# Designing a minibinder for the ATP synthase epsilon chain

The target is the ATP synthase epsilon chain from Alphaproteobacteria.

Target sequence: MADMITMDLVSPEKLLLSDEFEMVVLPGAEGDFGVLAGHSPVTSSLRPGVISIYEGDKEKERIFVNGGFAEISNDKLTVLAEEAVYVADLDRANLEQRIQDAREDEEDAKDDETRRRAAENRDHLQQLLDAMN

Starting binder sequence: MRRRERLEEILRKLERNKDELDPRNAFKYVIEFARELAEDPDPESQEMIPELVKALKDWAKDDGDIDGVIDLLREFLAR

Predicted complex (target, then binder):
Amino acid sequence: MADMITMDLVSPEKLLLSDEFEMVVLPGAEGDFGVLAGHSPVTSSLRPGVISIYEGDKEKERIFVNGGFAEISNDKLTVLAEEAVYVADLDRANLEQRIQDAREDEEDAKDDETRRRAAENRDHLQQLLDAMN
Amino acid sequence: MRRRERLEEILRKLERNKDELDPRNAFKYVIEFARELAEDPDPESQEMIPELVKALKDWAKDDGDIDGVIDLLREFLAR
Repeated sequence: MADMITMDLVSPEKLLLSDEFEMVVLPGAEGDFGVLAGHSPVTSSLRPGVISIYEGDKEKERIFVNGGFAEISNDKLTVLAEEAVYVADLDRANLEQRIQDAREDEEDAKDDETRRRAAENRDHLQQLLDAMN
Repeated sequence: MRRRERLEEILRKLERNKDELDPRNAFKYVIEFARELAEDPDPESQEMIPELVKALKDWAKDDGDIDGVIDLLREFLAR
């Protein structure tokens, strides 16, 4: 029997995922790191990026988070994230169109606040598209 | 700005706006609080992190609320 770690992924007002896995790779602020059963207690800030979940050598699931915080103790990993999206639910063509729309919004913006929000939206959409690679 | 001052500011924002906060904004502030605690080598700060994580999980499962989280933060800062 492979040793398992329990992972809880928590977003605003819901527990998105609670299950056992062999290994989880997290996008830590200081670099990606892997979590397995027996991992020392740790806390880590997460940068925007992809959580990769493994069963054996196979990547079972990929979840994009827009930043967050991870806490590990007693073979339980808790990830707190403002946004979490399964990569498999993303649509490349849709994202590419939304990125182009955001570029046009940025170019057409009539004031600095509208332009800034359009640029932030474009960057966010690009991060989602990059997560599909 | 010093860490205690930053923590107090985060709590003040939560307290001032708790009834009108979008859940995403409230979650964001608590994550910022947790990040500040993680960077503080003081044992009391490090020991608070699991308590805060549990309170957020309880809130996410409807077994708690934002008031419970705020109370926990307030008690920590009063120490």

All structures and binding outcomes here are computed predictions, not measurements.

## Helices 2 and 3 against the target's strands

Round 1 makes two swaps in the starting binder, A34R in helix 2 and K61I in helix 3. A34 rests against the target's F69, and K61 against its L15. The variant is expected to be a far weaker binder, so the start remains the working design. No reliable bound arrangement emerges. Arginine may be too long for the space beside the target's F69, but the two swaps cannot be judged separately.

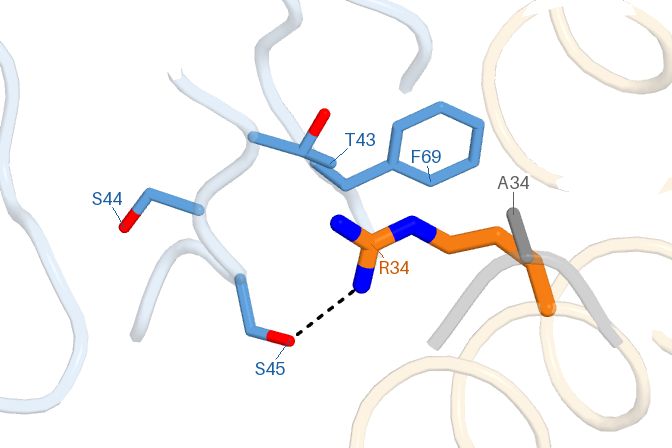
The A34R swap near target T43, S45 and F69, with the old side chain gray, the new one orange and target residues blue. The close-ups each come from a single predicted structure, whose polar contacts are dashed; some don't hold up in repeat predictions, and the text doesn't count them.

Round 2 tries P23Q in helix 2, where the proline touches target E13. By the model, binding is about as likely as before, and the swap is not kept. Glutamine contacts target P12 and E13 and hydrogen-bonds to the E13 backbone, while binder I31 and V53 gain contacts with target G68 and L80, respectively. These additions bring no evident benefit.

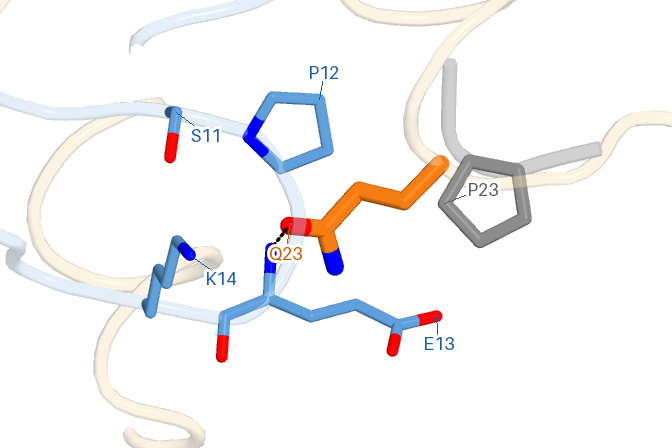
P23Q beside target S11, P12, E13 and K14.

Round 3 introduces A38L at another helix 2 alanine lying against target F69. The result is expected to be a weaker binder and is set aside. Leucine reaches both T43 and F69 on the target, but its extra bulk may keep the helix from settling closely.

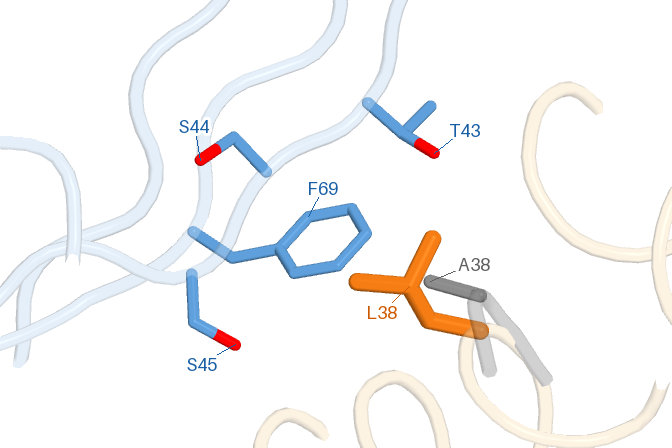
A38L with target T43, S44, S45 and F69.

Round 4 combines I31H and A34W in helix 2 with K57Y in helix 3. I31 touches target L80 and A81, and A34 meets target F69. K57 lies across the target's D8, V10 and T78, forming a salt bridge with D8 and a hydrogen bond to T78, close to the like-charged K76. The model makes this variant far less likely to bind, and it is dropped. It has no dependable placement on the target, and any of the three new rings could be responsible.

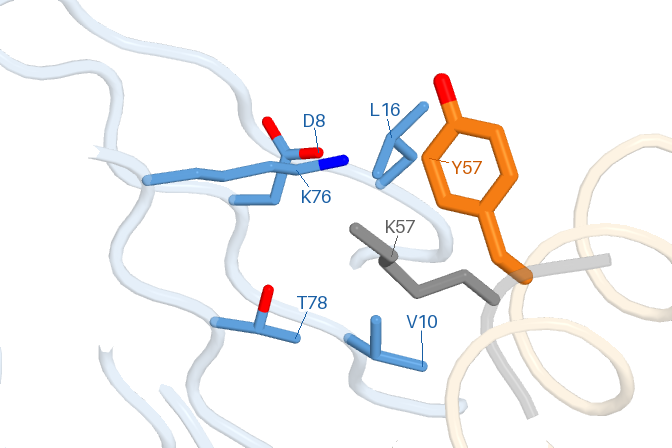
K57Y among target D8, V10, K76 and T78.

Round 5 changes only the helix 2 alanine at 34, which faces target F69, with A34Y. A far weaker binder is expected, so alanine stays. The model finds no convincing complex. A large ring probably cannot fit here, which could also account for the result with tryptophan in round 4.

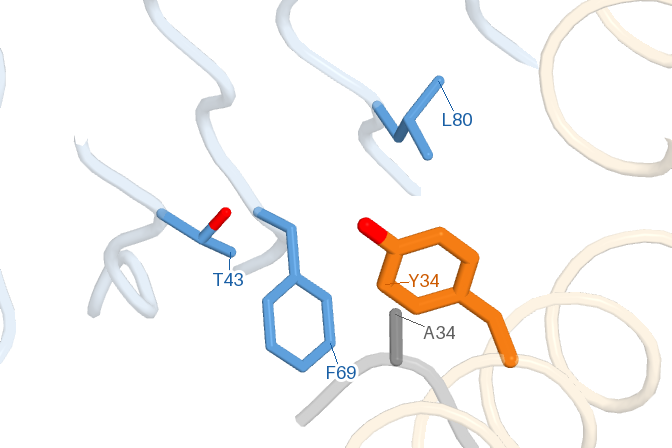
A34Y next to target T43, F69 and L80.

Round 6 alters helix 3 with P50Q, V53A and L56F. P50 only grazes target E71, V53 sits on target E71 and T78, and L56 meets target L80. Binding is far less likely, by the model, and none of the swaps is kept. The bound position is uncertain. Shrinking the valine could leave a hollow and enlarging the leucine could cause crowding, though neither is tested alone.

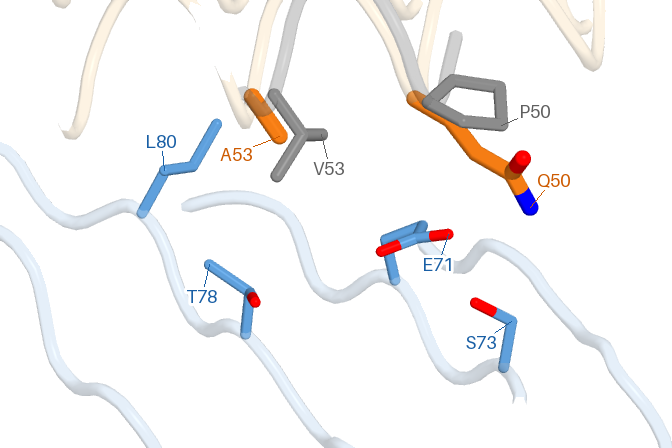
V53A and P50Q, laid onto the earlier design's pose, near target E71, S73, T78 and L80.

Round 7 pairs E51L with A60V, both in helix 3. E51 has no lasting contact with the target, while A60 touches target K14. This variant is expected to be a stronger binder and becomes the working design. V60 keeps the contact with target K14 and adds target V10, whereas L51 stays off the interface. Valine plausibly extends the nonpolar contact surface, but leucine might also help by stabilizing the binder's own helix.

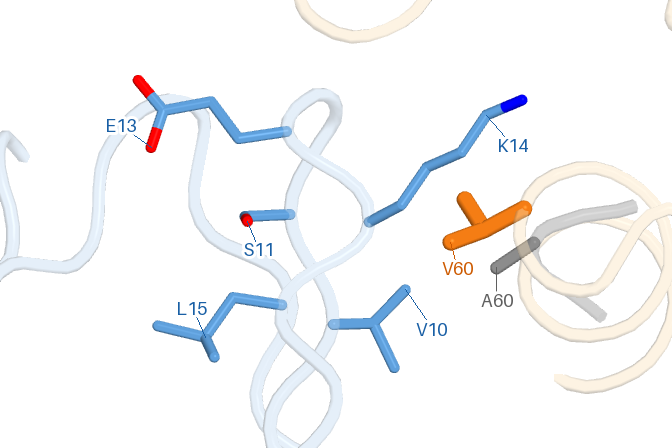
A60V beside target V10, S11, K14 and L15.

Round 8 tests A34W in helix 2 with L56E in helix 3, replacing residues that touch target F69 and L80, respectively. The pair is expected to give a far weaker binder than the new working design and is discarded. No trustworthy complex is predicted. Tryptophan fits the pattern of oversized residues at 34, and burying a glutamate against a leucine would probably add a cost of its own.

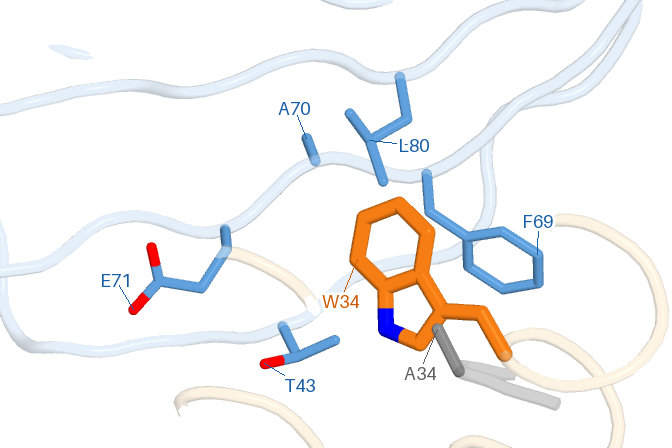
A34W near target T43, F69, E71 and L80.

## Around the target's E82, D8 and K76

Round 9 puts two lysines into helix 2, I31K and R35K. In the working design, I31 contacts target G68 and L80, while R35 lies against target S45 and F69 and hydrogen-bonds to the G68 backbone. The variant is expected to bind about equally well and is not adopted. K31 still touches target L80 and forms a salt bridge with target E82, while K35 retains only target F69. Lysine's carbon chain may partly stand in for isoleucine while its charged tip finds a partner.

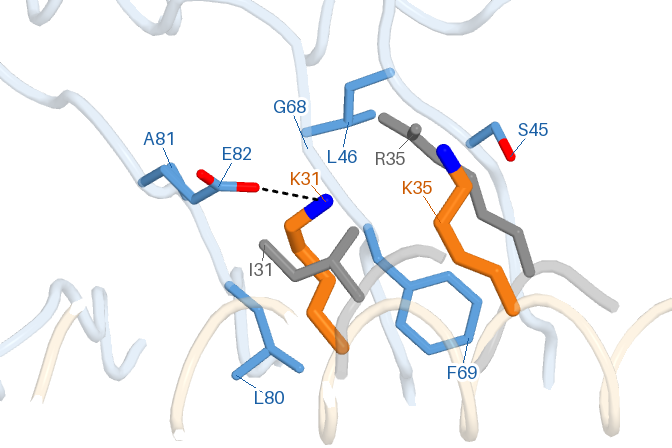
I31K and R35K with target S45, G68, F69, L80 and E82.

Round 10 brings together P23E in helix 2, K57E in helix 3 and D62P in a loop. P23 brushes target P12, K57 forms its salt bridge with target D8, and D62 forms another with target K14. By the model, the variant is less likely to bind, so the working design stands. Neither E23 nor P62 holds a steady target contact. E57 pairs with target K76 and keeps the hydrogen bond to target T78, but sits near the like-charged target D8. The lost loop salt bridge or proline's rigidity may matter as much as the charge reversal.

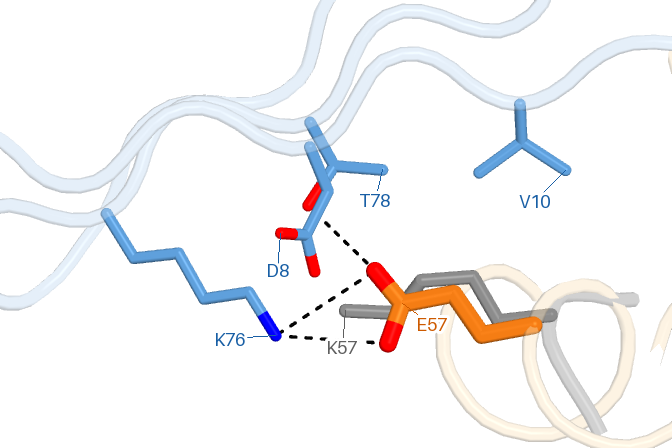
K57E facing target D8, V10, K76 and T78.

Round 11 makes K57H alone, replacing the lysine that spans target D8, V10 and T78. A weaker binder is expected, and the swap is left behind. Histidine touches the target's D8 and V10 and hydrogen-bonds to D8, but loses T78. Being mostly uncharged, it probably cannot make up for a salt bridge.

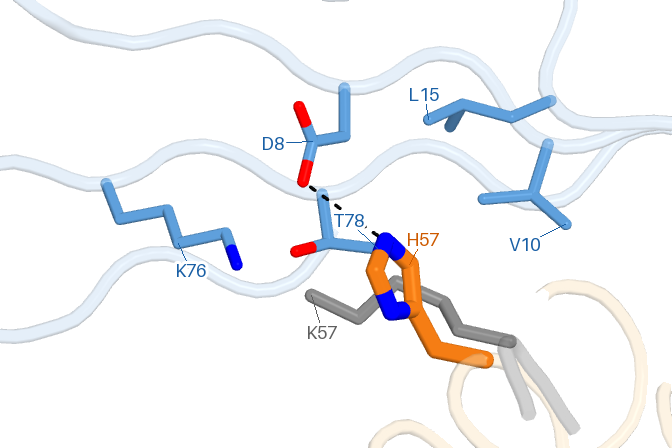
K57H alongside target D8, V10, K76 and T78.

## Along helix 2 and across to helix 3

Round 12 tries A26V at a helix 2 position with no persistent target contact. The variant is more likely to bind, by the model, and becomes the working design. Valine does not engage the target either, and binder K57 loses its hydrogen bond to target T78. The contacts do not explain the gain, although better packing within the binder is one possibility.

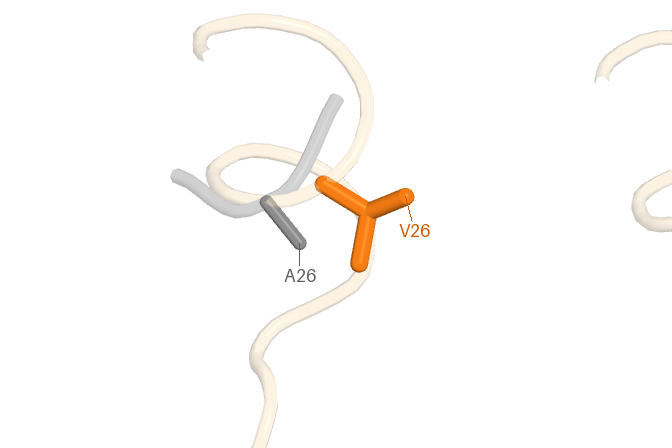
A26V, with no target residue close enough to be drawn.

Round 13 isolates I31H in helix 2, where isoleucine rests on target G68 and L80. This is expected to be a far weaker binder, so isoleucine remains. Histidine touches the target's G68 and F69 but leaves its L80. Binder F27 gains target E82, and binder R35 loses its hydrogen bonds to target S45 and the G68 backbone. Since lysine was tolerated in round 9, the likely problem is a rigid, polar ring that cannot cover target L80 as an aliphatic chain does.

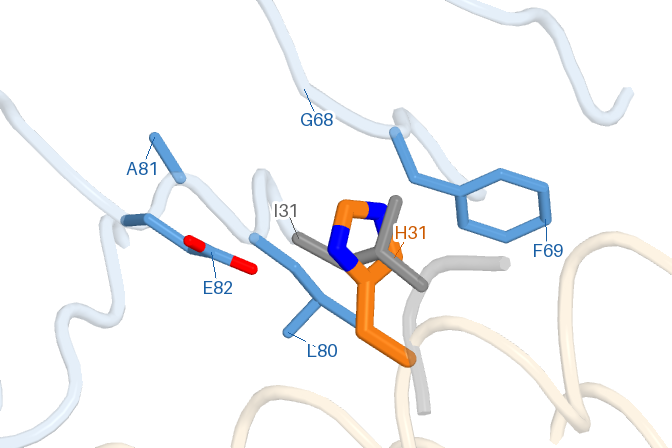
I31H near target G68, F69, L80 and E82.

Round 14 combines A34L in helix 2 with P50H and K57E in helix 3. A34 touches target F69, P50 skims target E71, and K57 contacts target D8 and V10, with a salt bridge to D8. The combination is expected to be a stronger binder, and all three swaps enter the working design.

L34 lies against target F69, and H50 contacts and hydrogen-bonds to target E71. E57 forms a salt bridge with target K76 while still touching the target's V10 and like-charged D8. Binder R35 shifts from target F69 to S45, and binder V53 loses target L80. Leucine apparently fits where longer or aromatic side chains do not. Because K57E also appeared in the setback of round 10, the gain may come from L34 or H50, but no variant separates them.

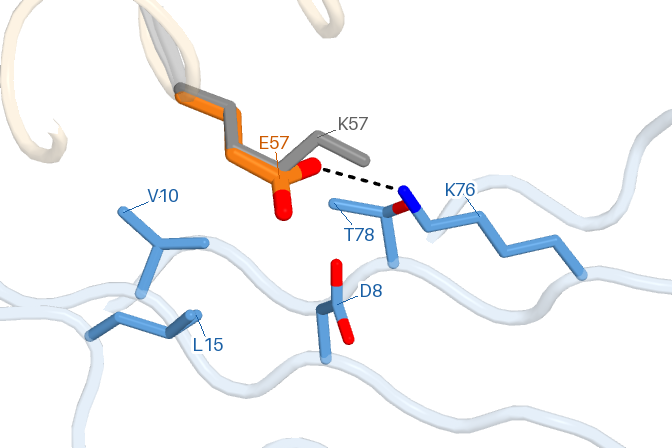
K57E with target D8, V10, L15, K76 and T78.

Round 15 applies F27A to a helix 2 residue that spreads over target V10, S11, P12, L80 and A81. Binding becomes far less likely, by the model, and phenylalanine is retained. The variant cannot be placed on the target with confidence. The ring probably acts as an anchor across two segments of the target, a gap that a methyl group cannot fill.

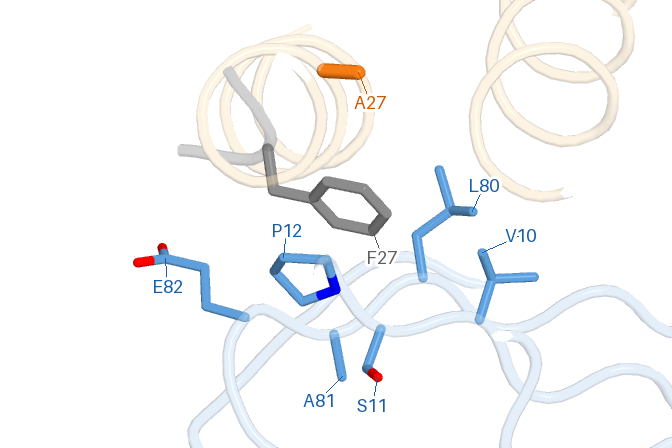
F27A, laid onto the earlier design's pose, near target V10, S11, P12, L80 and A81.

Round 16 tests R35K by itself in helix 2. The arginine rests on target S45 and hydrogen-bonds to it and to the target's G68 backbone. Expected binding is essentially unchanged, and the working design keeps arginine. Lysine touches target S45 without either hydrogen bond. Those bonds therefore seem to add little, and their loss is unlikely to explain round 13 alone.

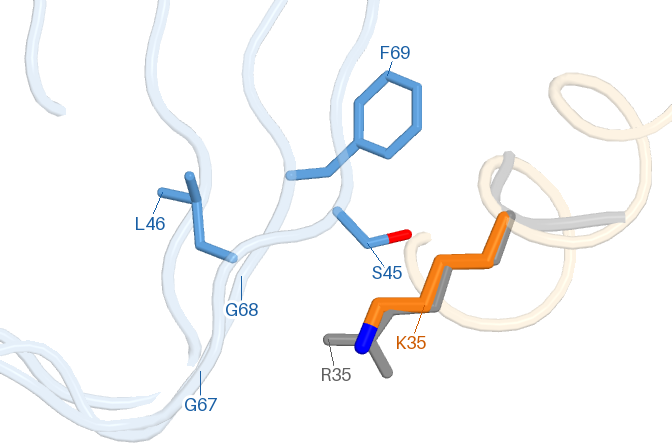
R35K beside target S45, G67, G68 and F69.

## The whole interface

The best design is the one from round 14, carrying A26V, A34L, P50H, E51L, K57E and A60V. It is expected to be a far stronger binder than the start, and its interface is predicted with confidence.

Final binder sequence: MRRRERLEEILRKLERNKDELDPRNVFKYVIEFLRELAEDPDPESQEMIHLLVKALEDWVKDDGDIDGVIDLLREFLAR

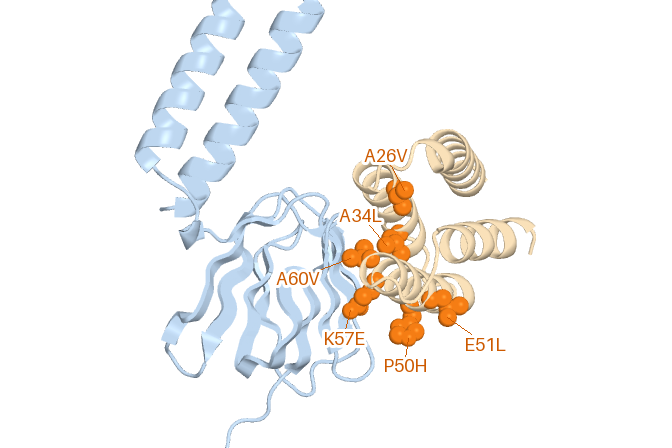
The final complex, with the target pale blue, the binder pale orange and side chains that differ from the start as orange spheres.

The predictions favor two helices presenting closely fitted nonpolar side chains to the target's V10, F69 and L80. On helix 2, the clearest preferences are for the aromatic F27 and an aliphatic chain at 31 that reaches target L80. Against target F69, position 34 accepts alanine or leucine, while 38 does better as alanine. Position 35 takes arginine or lysine.

On helix 3, the favored design keeps the nonpolar I49, V53 and L56, adds V60, and pairs H50 with target E71. Position 57 seems to suit a charged side chain that can pair with target D8 or K76. Support for L34, H50, L51, E57 and V60 comes only from combined swaps, whereas V26 helps on its own without steady target contact.

The predictions argue against alanine at 27, histidine at 31 or 57, a large aromatic at 34 and leucine at 38. Arginine at 34, alanine at 53, and phenylalanine or glutamate at 56 are also suspect, though each was tried only alongside other swaps.